# Designing an antibody Fv against exclusion-determining protein

The target is exclusion-determining protein from the Pseudomonas syringae group: MLNDTTDALRDPAYFSPGEGYEFFQQNAGKYLGIDTRNGTILYVHRIRKGQVDVVALTMDDWTNCEVEGTNIFRLYTKYSDVPRLEIKTPWAERWYDTIGAMKHKQYSTPRPFSMYVAEHIEKLERDNNIHIPKVS

The starting binder, numbered sequentially along each chain, is: VH: EVQLVESGGDLVKPGGSLKLSCAASRFTLEDFSMSWVRQTPDKRLEWVATIRFGRGRQYYPDSVKGRFTISRDNAKNTLYLQMSSLRSEDTAMYYCARDNIITMDYWGQGTSVTVSS VL: DVVMTQTPLSLPVSLGDQASISCRSSQSLDDDDFEQPLHWYLQKPGQSPKVLMYKATKRASGVSDRFSGSGSGTDFTLKISRVEAEDLGVYFCSQQWGNHETFGAGTKLELK

Here is the predicted structure of the unmutated complex.
């Protein structure tokens, strides 16, 4: 389920994070992936059977991030429906450094990443019999 | 193939300074975190410096903090380690490595530093 | 910093043997909520180290399925189901809690 969603969204021109740029919080059903080449971030959260949040971000979609303790990473989005993303990882400070540094680089994709993901969400919902709320 | 080639290792006296270089090819060094790891004569590995992707926050263990500085020159695609106040326990083979956040996925062949009087 | 203790320090084998290498951390690396920051590297004779396993159980690209990793908390194990000549060398475990990284002393896998 979680892997099926993330695999369906991979594309070299939009979201193709390298090895080590994807993290799972398996017990919480959470995924965070970072494509440092294309400047795209994907957050997936399986809340329960049949309910999966998918949040697509580029650099203009978020304001700041923070680390609590050594292992809680938070990203504050401009989406009113999902104002804050949170994932537990031993690499939280490394994510903070990485995502923070991406703000200072220029990125582009052939079409907006949010549009790319939105086009694939309808197929994902149909193919996997799940609901993925539209984020705004 | 990713390649990392270290150079600049030498014999130096205690208290001396030395600057190591690591030339990267077939990838853009600026797009990755980079680390230095040393292997002491007893074959133990010790991480000694990391410079993060992008703007380059730097991290060091207490054993070298204040004495070693990691840096890079993006135009030359080259990583550096400036070592000062060298001690005999700094004697090691020094490797540069590409850091993909969680592992060091490519290592150079190393350059040898000997600190003795 | 977290101290990593490997056993044995030397492991003589015959080709075709199973091999098991242990790594113990001075601090728990386990949290029920996330992946474990424990990795394995192999340094073959005359070469620099290369990543072998990451996150305790995952094989790096190109690594044979003869290698498997297990463990949690403070105790981790690397197993080789059938040792081949290309497996000989020194195996290091490492941990990455926080912004620091520490390595075990290594286990030399060598022929009897």
């Amino acid at each position: 389920m979680l892997n099926d969603t993330t695999d369906a969204l991979r594309d070299p021109a939009y979201f193709s994070p390298g090895e080590g740029y994807e993290f799972f919080q398996q017990n919480a059903g959470k995924y965070l992936g970072i494509d440092t080449r294309n400047g795209t971030i994907l957050y997936v959260h399986r809340i329960r059977k049949g309910q999966v949040d998918v949040v697509a971000l580029t650099m203009d979609d978020w304001t700041n991030c923070e680390v609590e303790g050594t292992n809680i990473f938070r990203l504050y989005t401009k989406y009113s429906d999902v104002p804050r993303l949170e994932i537990k990882t031993p690499w939280a400070e490394r994510w903070y450094d990485t995502i923070g540094a991406m703000k200072h680089k220029q990125y582009s994709t052939p079409r907006p990443f949010s549009m790319y993901v939105a086009e694939h969400i309808e197929k994902l919902e149909r193919d996997n019999n799940i609901h993925i709320p539209k984020v705004s | 193939e990713v390649q990392l080639v270290e150079s600049g290792g030498d014999l130096v006296k205690p208290g001396g300074s030395l600057k190591l270089s690591c030339a990267a090819s077939r990838f853009t060094l600026e797009d990755f975190s980079m680390s230095w790891v040393r292997q002491t004569p007893d074959k133990r590995l010790e991480w000694v410096a990391t410079i993060r992707f992008g703007r380059g926050r730097q991290y060091y263990p207490d054993s070298v903090k204040g004495r070693f500085t990691i840096s890079r020159d993006n135009a030359k695609n080259t990583l550096y380690l400036q070592m000062s106040s060298l001690r005999s326990e700094d004697t090691a083979m020094y490797y540069c490595a590409r850091d993909n956040i969680i592992t060091m996925d490519y290592w150079g062949q190393g350059t040898s530093v000997t600190v003795s009087s | 910093d977290v101290v990593m203790t490997q056993t044995p320090l030397s492991l003589p084998v015959s080709l075709g043997d199973q091999a098991s290498i242990s790594c113990r951390s001075s601090q728990s690396l386990d949290d029920d909520d996330f992946e474990q920051p424990l990795h394995w590297y192999l340094q073959k004779p005359g070469q620099s180290p290369k990543v072998l396993m990451y996150k305790a159980t995952k094989r790096a690209s190109g690594v044979s399925d003869r290698f498997s990793g297990s463990g949690s908390g403070t105790d981790f194990t690397l197993k080789i189901s059938r040792v081949e000549a290309e497996d000989l060398g020194v195996y290091f475990c490492s941990q990455q809690w926080g912004n620091h990284e520490t390595f075990g002393a290594g286990t030399k896998l060598e022929l009897k």

All structures and binding outcomes here are computed rather than measured.

## The VH loops and VL CDR1

Would phenylalanine in place of VH Arg52, leucine in place of VH Phe53 and asparagine in place of VL Gly98 hurt the binder's grip? No, predicted binding improves, and all three mutations carry forward.

Arg52 pairs with target Asp97 but sits beside the target's positive Arg94. Phe52 lies against both without a charge, and VH Asp99 gains a salt bridge to Arg94. Leu53 covers less surface than its predecessor, while Asn98 replaces a backbone hydrogen bond to Arg94 with a bond to target Thr70. Reduced repulsion may help, though no mutation is tested alone.

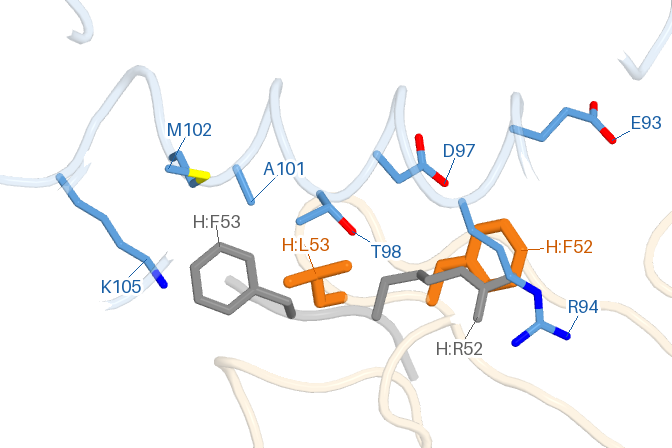
Phenylalanine in place of VH Arg52 and leucine in place of VH Phe53, with old side chains gray, new ones orange and target residues, including Arg94 and Asp97, blue. In every panel, a dashed line is a polar contact in that particular model; the text follows the consensus of the predictions, so the two can differ.

Valine in place of VH Ile102 and tyrosine in place of VL Asp33: keep or toss? Keep; modelled binding improves, making this the best design so far.

Val102 retains target Trp91 while letting go of Gly20 and Phe23. Where Asp33 lies along target Gln25 to Ala28, Tyr33 hydrogen-bonds to Asn71 and rests against Lys88, Thr89 and Pro90. Either mutation could account for the gain.

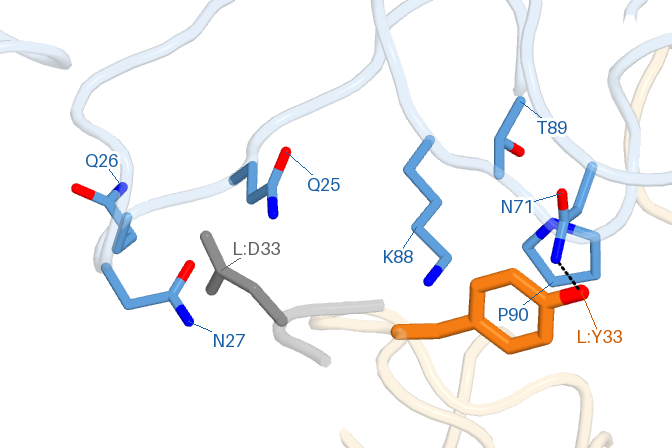
Tyrosine in place of VL Asp33, with target Gln25, Asn27, Asn71 and Lys88 to Pro90.

Do tryptophan in place of VH Ile101, glutamine in place of VL Phe34 and tyrosine in place of VL Arg59 make the binder less effective? Yes, predicted binding is far weaker.

Ile101 nestles among target Tyr21, Trp91, Trp95 and Thr98. Tryptophan reaches additional residues, but neighboring VH Asn100 loses its hold on target Glu19 and Tyr21. Both VL positions keep their contacts, so crowding at VH 101 is a plausible cause.

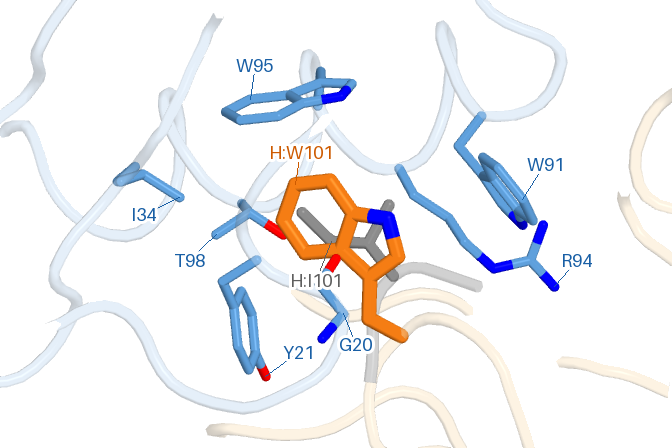
Tryptophan in place of VH Ile101, with target Tyr21, Trp91, Arg94 and Trp95.

True or false: lysine in place of VH Arg57, serine in place of VL Phe34 and alanine in place of VL Pro37 would cost some binding? False; computed binding is about the same, and without a gain the variant is set aside.

Lys57 keeps the salt bridge to target Glu93 but loses the one to Asp97. Ser34 gives up target Gln26, while Ala37 still meets Pro90 and Trp91. The lost contacts appear dispensable here.

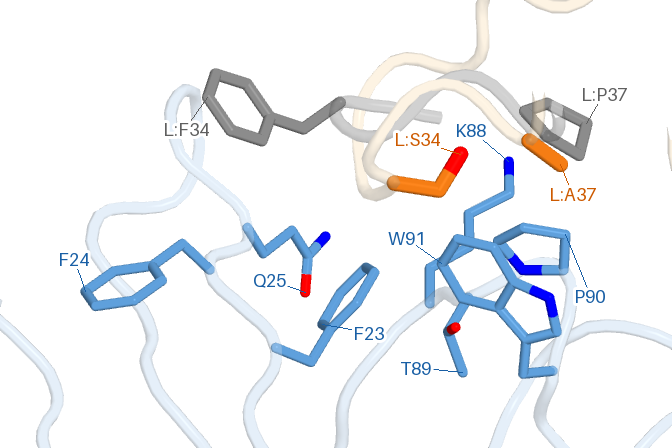
Serine in place of VL Phe34 and alanine in place of VL Pro37, with target Phe23, Gln25, Pro90 and Trp91.

Would glutamate in place of VH Phe52, methionine in place of VL Pro37 and valine in place of VL Gln96 disrupt binding? Yes, severely, according to the prediction.

Glu52 gains a salt bridge to target Arg94 but loses contact with Glu93, whose negative charge may repel it. Meanwhile, target Trp91 loses its hydrogen bond from Gln96 and its packing against VL positions 37 and 55. A new salt bridge does not guarantee a better interface.

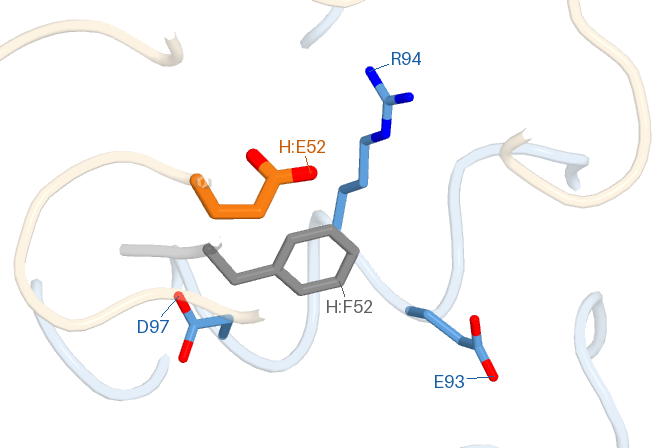
Glutamate in place of VH Phe52, with target Glu93, Arg94 and Asp97.

## VL CDR1 and the target's Lys88 to Pro90

Is it favorable to put leucine in place of VH Phe52 and serine in place of both VH Arg57 and VL Tyr33? It is roughly neutral for predicted binding, so none is kept.

Leu52 holds target Arg94 but not Glu93, and Ser57 forfeits arginine's salt bridges. Ser33 leaves the tyrosine's patch for target Phe23 and Gln25. New contacts, including VL Asp31 against target Pro90, may compensate.

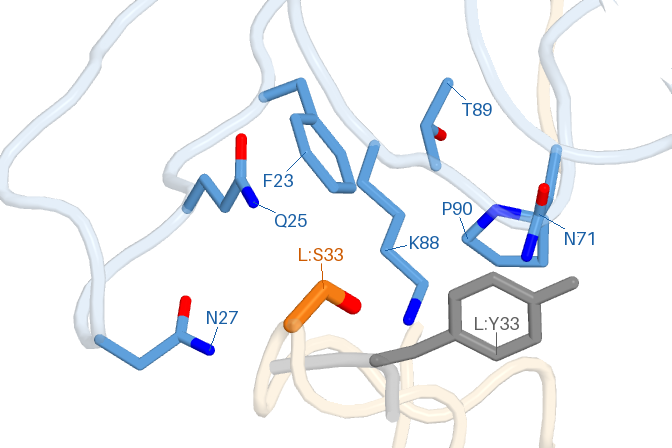
Serine in place of VL Tyr33, with target Phe23, Gln25, Asn71 and Pro90.

Would tyrosine in place of VL Asp32, aspartate in place of VL Tyr33 and histidine in place of VL Lys55 loosen the grip? Yes, modelled binding falls sharply.

Tyr32 takes over Tyr33's patch, while Asp33 meets target Asn27. However, Asp32's salt bridge to target Lys88 disappears, as does Lys55's hydrogen bond to the backbone of target Glu22. Preserving the aromatic packing is apparently not enough.

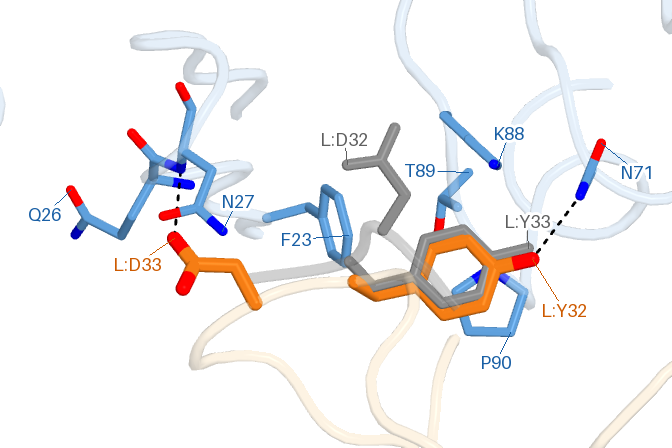
Tyrosine in place of VL Asp32 and aspartate in place of VL Tyr33, with target Asn27, Asn71 and Lys88 and the old binder overlaid on the new pose.

## Around the target's Trp91, Arg94 and Asp97

Glutamate in place of VH Arg55 and valine in place of VL Pro37: keep or toss? Toss; predicted binding worsens.

Arg55 forms a salt bridge with target Asp97, whereas Glu55 only grazes Tyr96. Val37 preserves proline's contacts with target Pro90 and Trp91, making an acid near Asp97 the likelier problem.

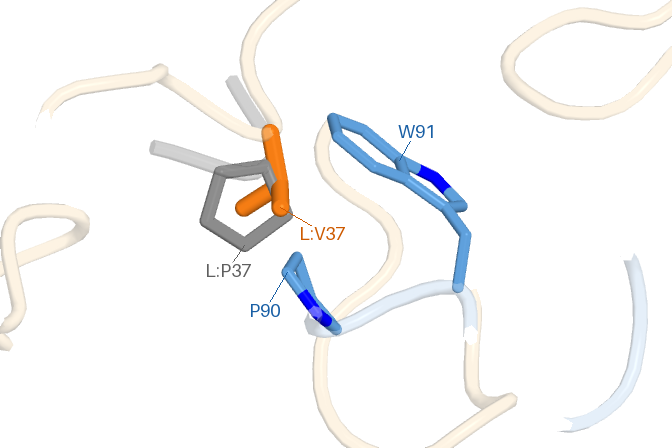
Valine in place of VL Pro37, with target Pro90 and Trp91.

Do valine in place of VH Tyr59, asparagine in place of VH Asp99 and alanine in place of VL Pro37 make the binder less effective? No, it is predicted to be about equally effective, and the best design so far stands.

Val59 loses the hydrogen bond to target Glu93. Asn99 still engages target Arg94, through a hydrogen bond instead of a salt bridge, and Ala37 again retains proline's contacts. A neutral polar partner for Arg94 seems acceptable.

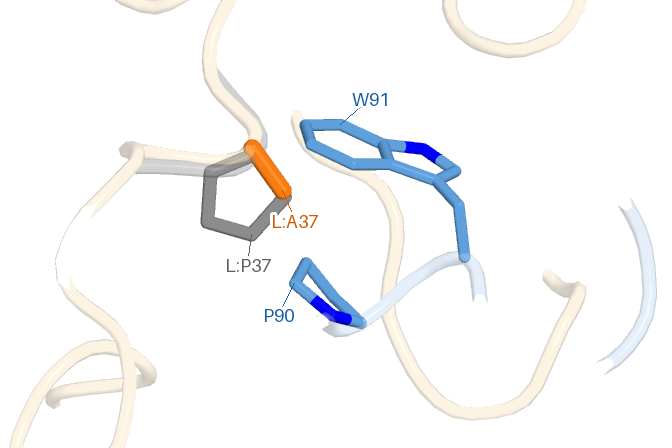
Alanine in place of VL Pro37, with target Pro90 and Trp91.

True or false: glutamate in place of VH Val102 and tryptophan in place of VL Glu35 would cost some binding? True; computed binding declines.

Glu102 still lies against target Trp91, but shielding a charge from water there may be costly. Trp35 keeps its predecessor's contacts with target Phe23 and Phe24 and adds Gln26. VL Lys55 loses its bond to target Glu22, which could also contribute.

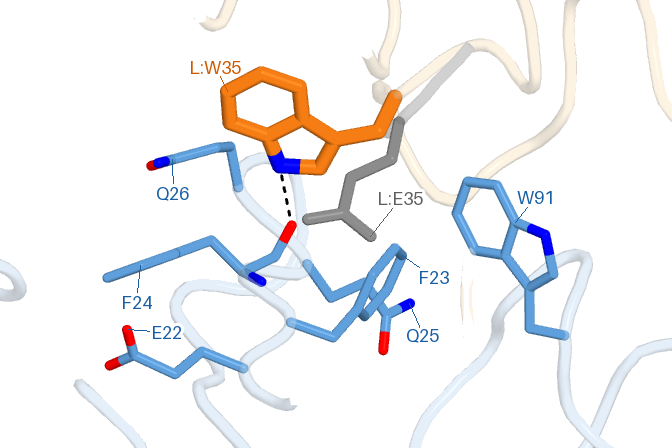
Tryptophan in place of VL Glu35, with target Glu22 to Gln26 and Trp91.

Would isoleucine in place of VH Thr50, aspartate in place of VH Asn100 and lysine in place of VH Val102 disrupt binding? Yes, the predicted loss is large.

Beforehand, Thr50 brushes target Arg94, Asn100 bonds to the backbone of target Glu19, and Val102 meets target Trp91. The variant cannot be placed reliably, so its contacts offer no explanation. An acid near Glu19 and a charge against Trp91 are only suspects.

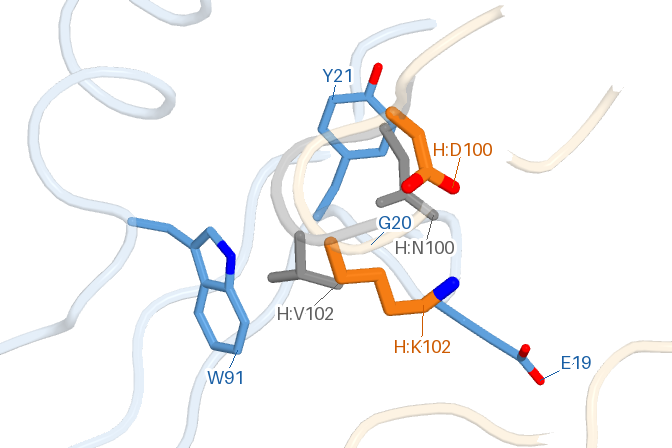
Aspartate in place of VH Asn100 and lysine in place of VH Val102, with target Glu19 to Tyr21 and Trp91.

## VH CDR2 and the VL contacts

Is a variant with leucine in place of VH Phe32, tyrosine in place of VH Phe52 and threonine in place of VL Tyr33 favorable? No, it is strongly unfavorable for modelled binding.

Leu32 loses a faint contact with target Tyr21, Tyr52 adds target Asp97, and Thr33 shifts to target Phe23 and Gln25. Elsewhere, VH Leu53 loses target Thr98 and VL Asn99 loses its bond to target Glu93. The earlier Ser33 variant tolerates a similar shift, and these contacts do not clearly explain so large a drop.

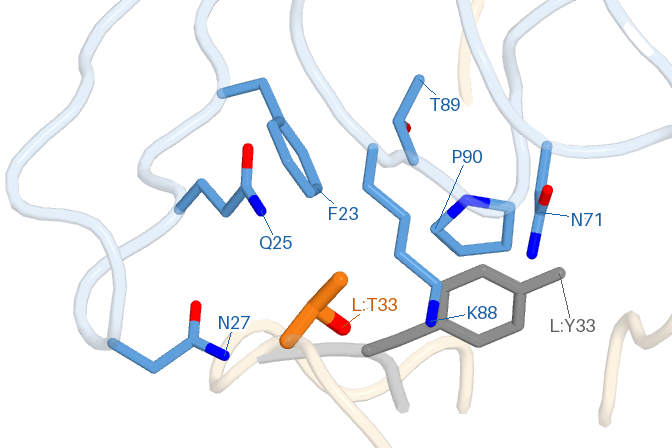
Threonine in place of VL Tyr33, with target Phe23, Gln25, Asn71 and Pro90.

Would methionine in place of VH Phe52, valine in place of VL Tyr33 and tyrosine in place of VL Phe34 hurt the grip? No, binding is expected to hold roughly steady, and the mutations are left behind.

Met52 keeps target Arg94 and exchanges Glu93 for Asp97. Tyr34 still meets target Gln26. Val33 makes no lasting contact, again suggesting that Tyr33 is not essential.

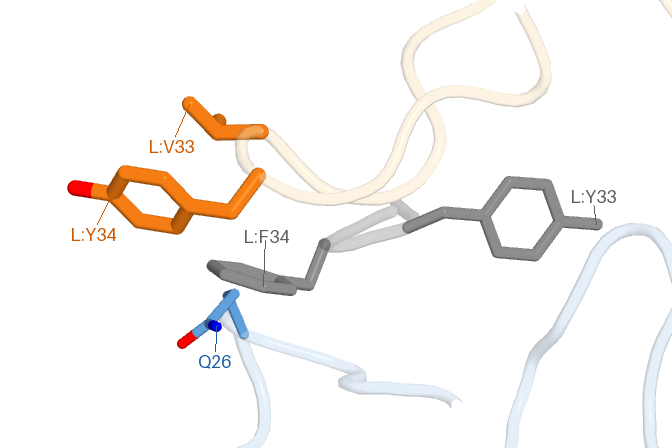
Valine in place of VL Tyr33 and tyrosine in place of VL Phe34, with target Gln26 and the old binder overlaid on the new pose.

Histidine in place of VH Gly54, serine in place of VH Arg55 and glutamine in place of VL Tyr54: keep or toss? Keep all three; predicted binding improves.

Where glycine has no stable contact, His54 lies along the target helix at Asp97, Gly100, Ala101 and His104. Ser55 replaces the salt bridge to Asp97 with a hydrogen bond, and the backbone of VH 53 to 55 bonds there too. In the VL framework, Gln54 adds a hydrogen bond to its existing contact with target Glu19. Both regions may contribute.

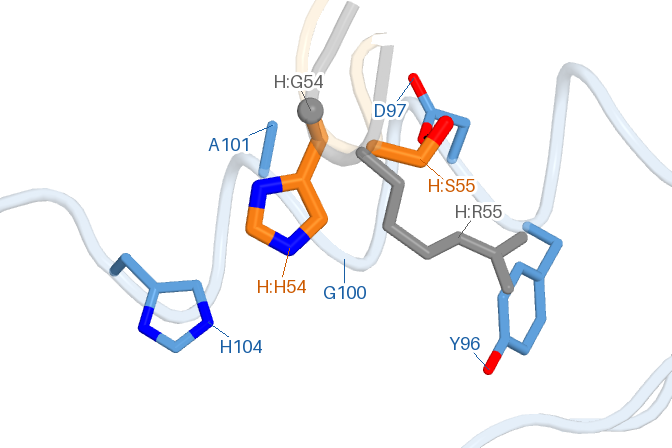
Histidine in place of VH Gly54 and serine in place of VH Arg55, with target Asp97, Gly100, Ala101 and His104.

## The whole interface

This last variant is the best overall, predicted to bind far better than the start, with a confidently modelled interface: VH: EVQLVESGGDLVKPGGSLKLSCAASRFTLEDFSMSWVRQTPDKRLEWVATIFLHSGRQYYPDSVKGRFTISRDNAKNTLYLQMSSLRSEDTAMYYCARDNIVTMDYWGQGTSVTVSS VL: DVVMTQTPLSLPVSLGDQASISCRSSQSLDDDYFEQPLHWYLQKPGQSPKVLMQKATKRASGVSDRFSGSGSGTDFTLKISRVEAEDLGVYFCSQQWNNHETFGAGTKLELK

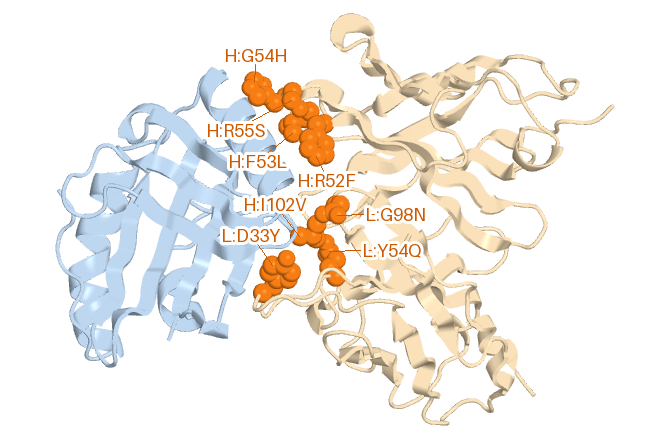
The final complex, with the target pale blue, the binder pale orange and side chains that differ from the start as orange spheres.

The predictions favor modest nonpolar side chains around target Trp91: isoleucine at VH 101, valine at VH 102, and proline or alanine at VL 37. Hydrogen bonds from VH Asn100 and VL Gln54, Lys55 and Gln96 surround this core. VL 33 and 34 appear more adaptable.

Along the target helix, they favor a hydrophobic residue at VH 52, aspartate or asparagine at VH 99 for target Arg94, and histidine and serine at VH 54 and 55 for target Asp97.

Because the mutations come in groups, individual preferences remain inferences. With that caveat, the predictions argue against acids at VH 52 or 55, tryptophan at VH 101, charge at VH 102, and sacrificing the hydrogen bonds of VH Asn100, VL Lys55 or VL Gln96.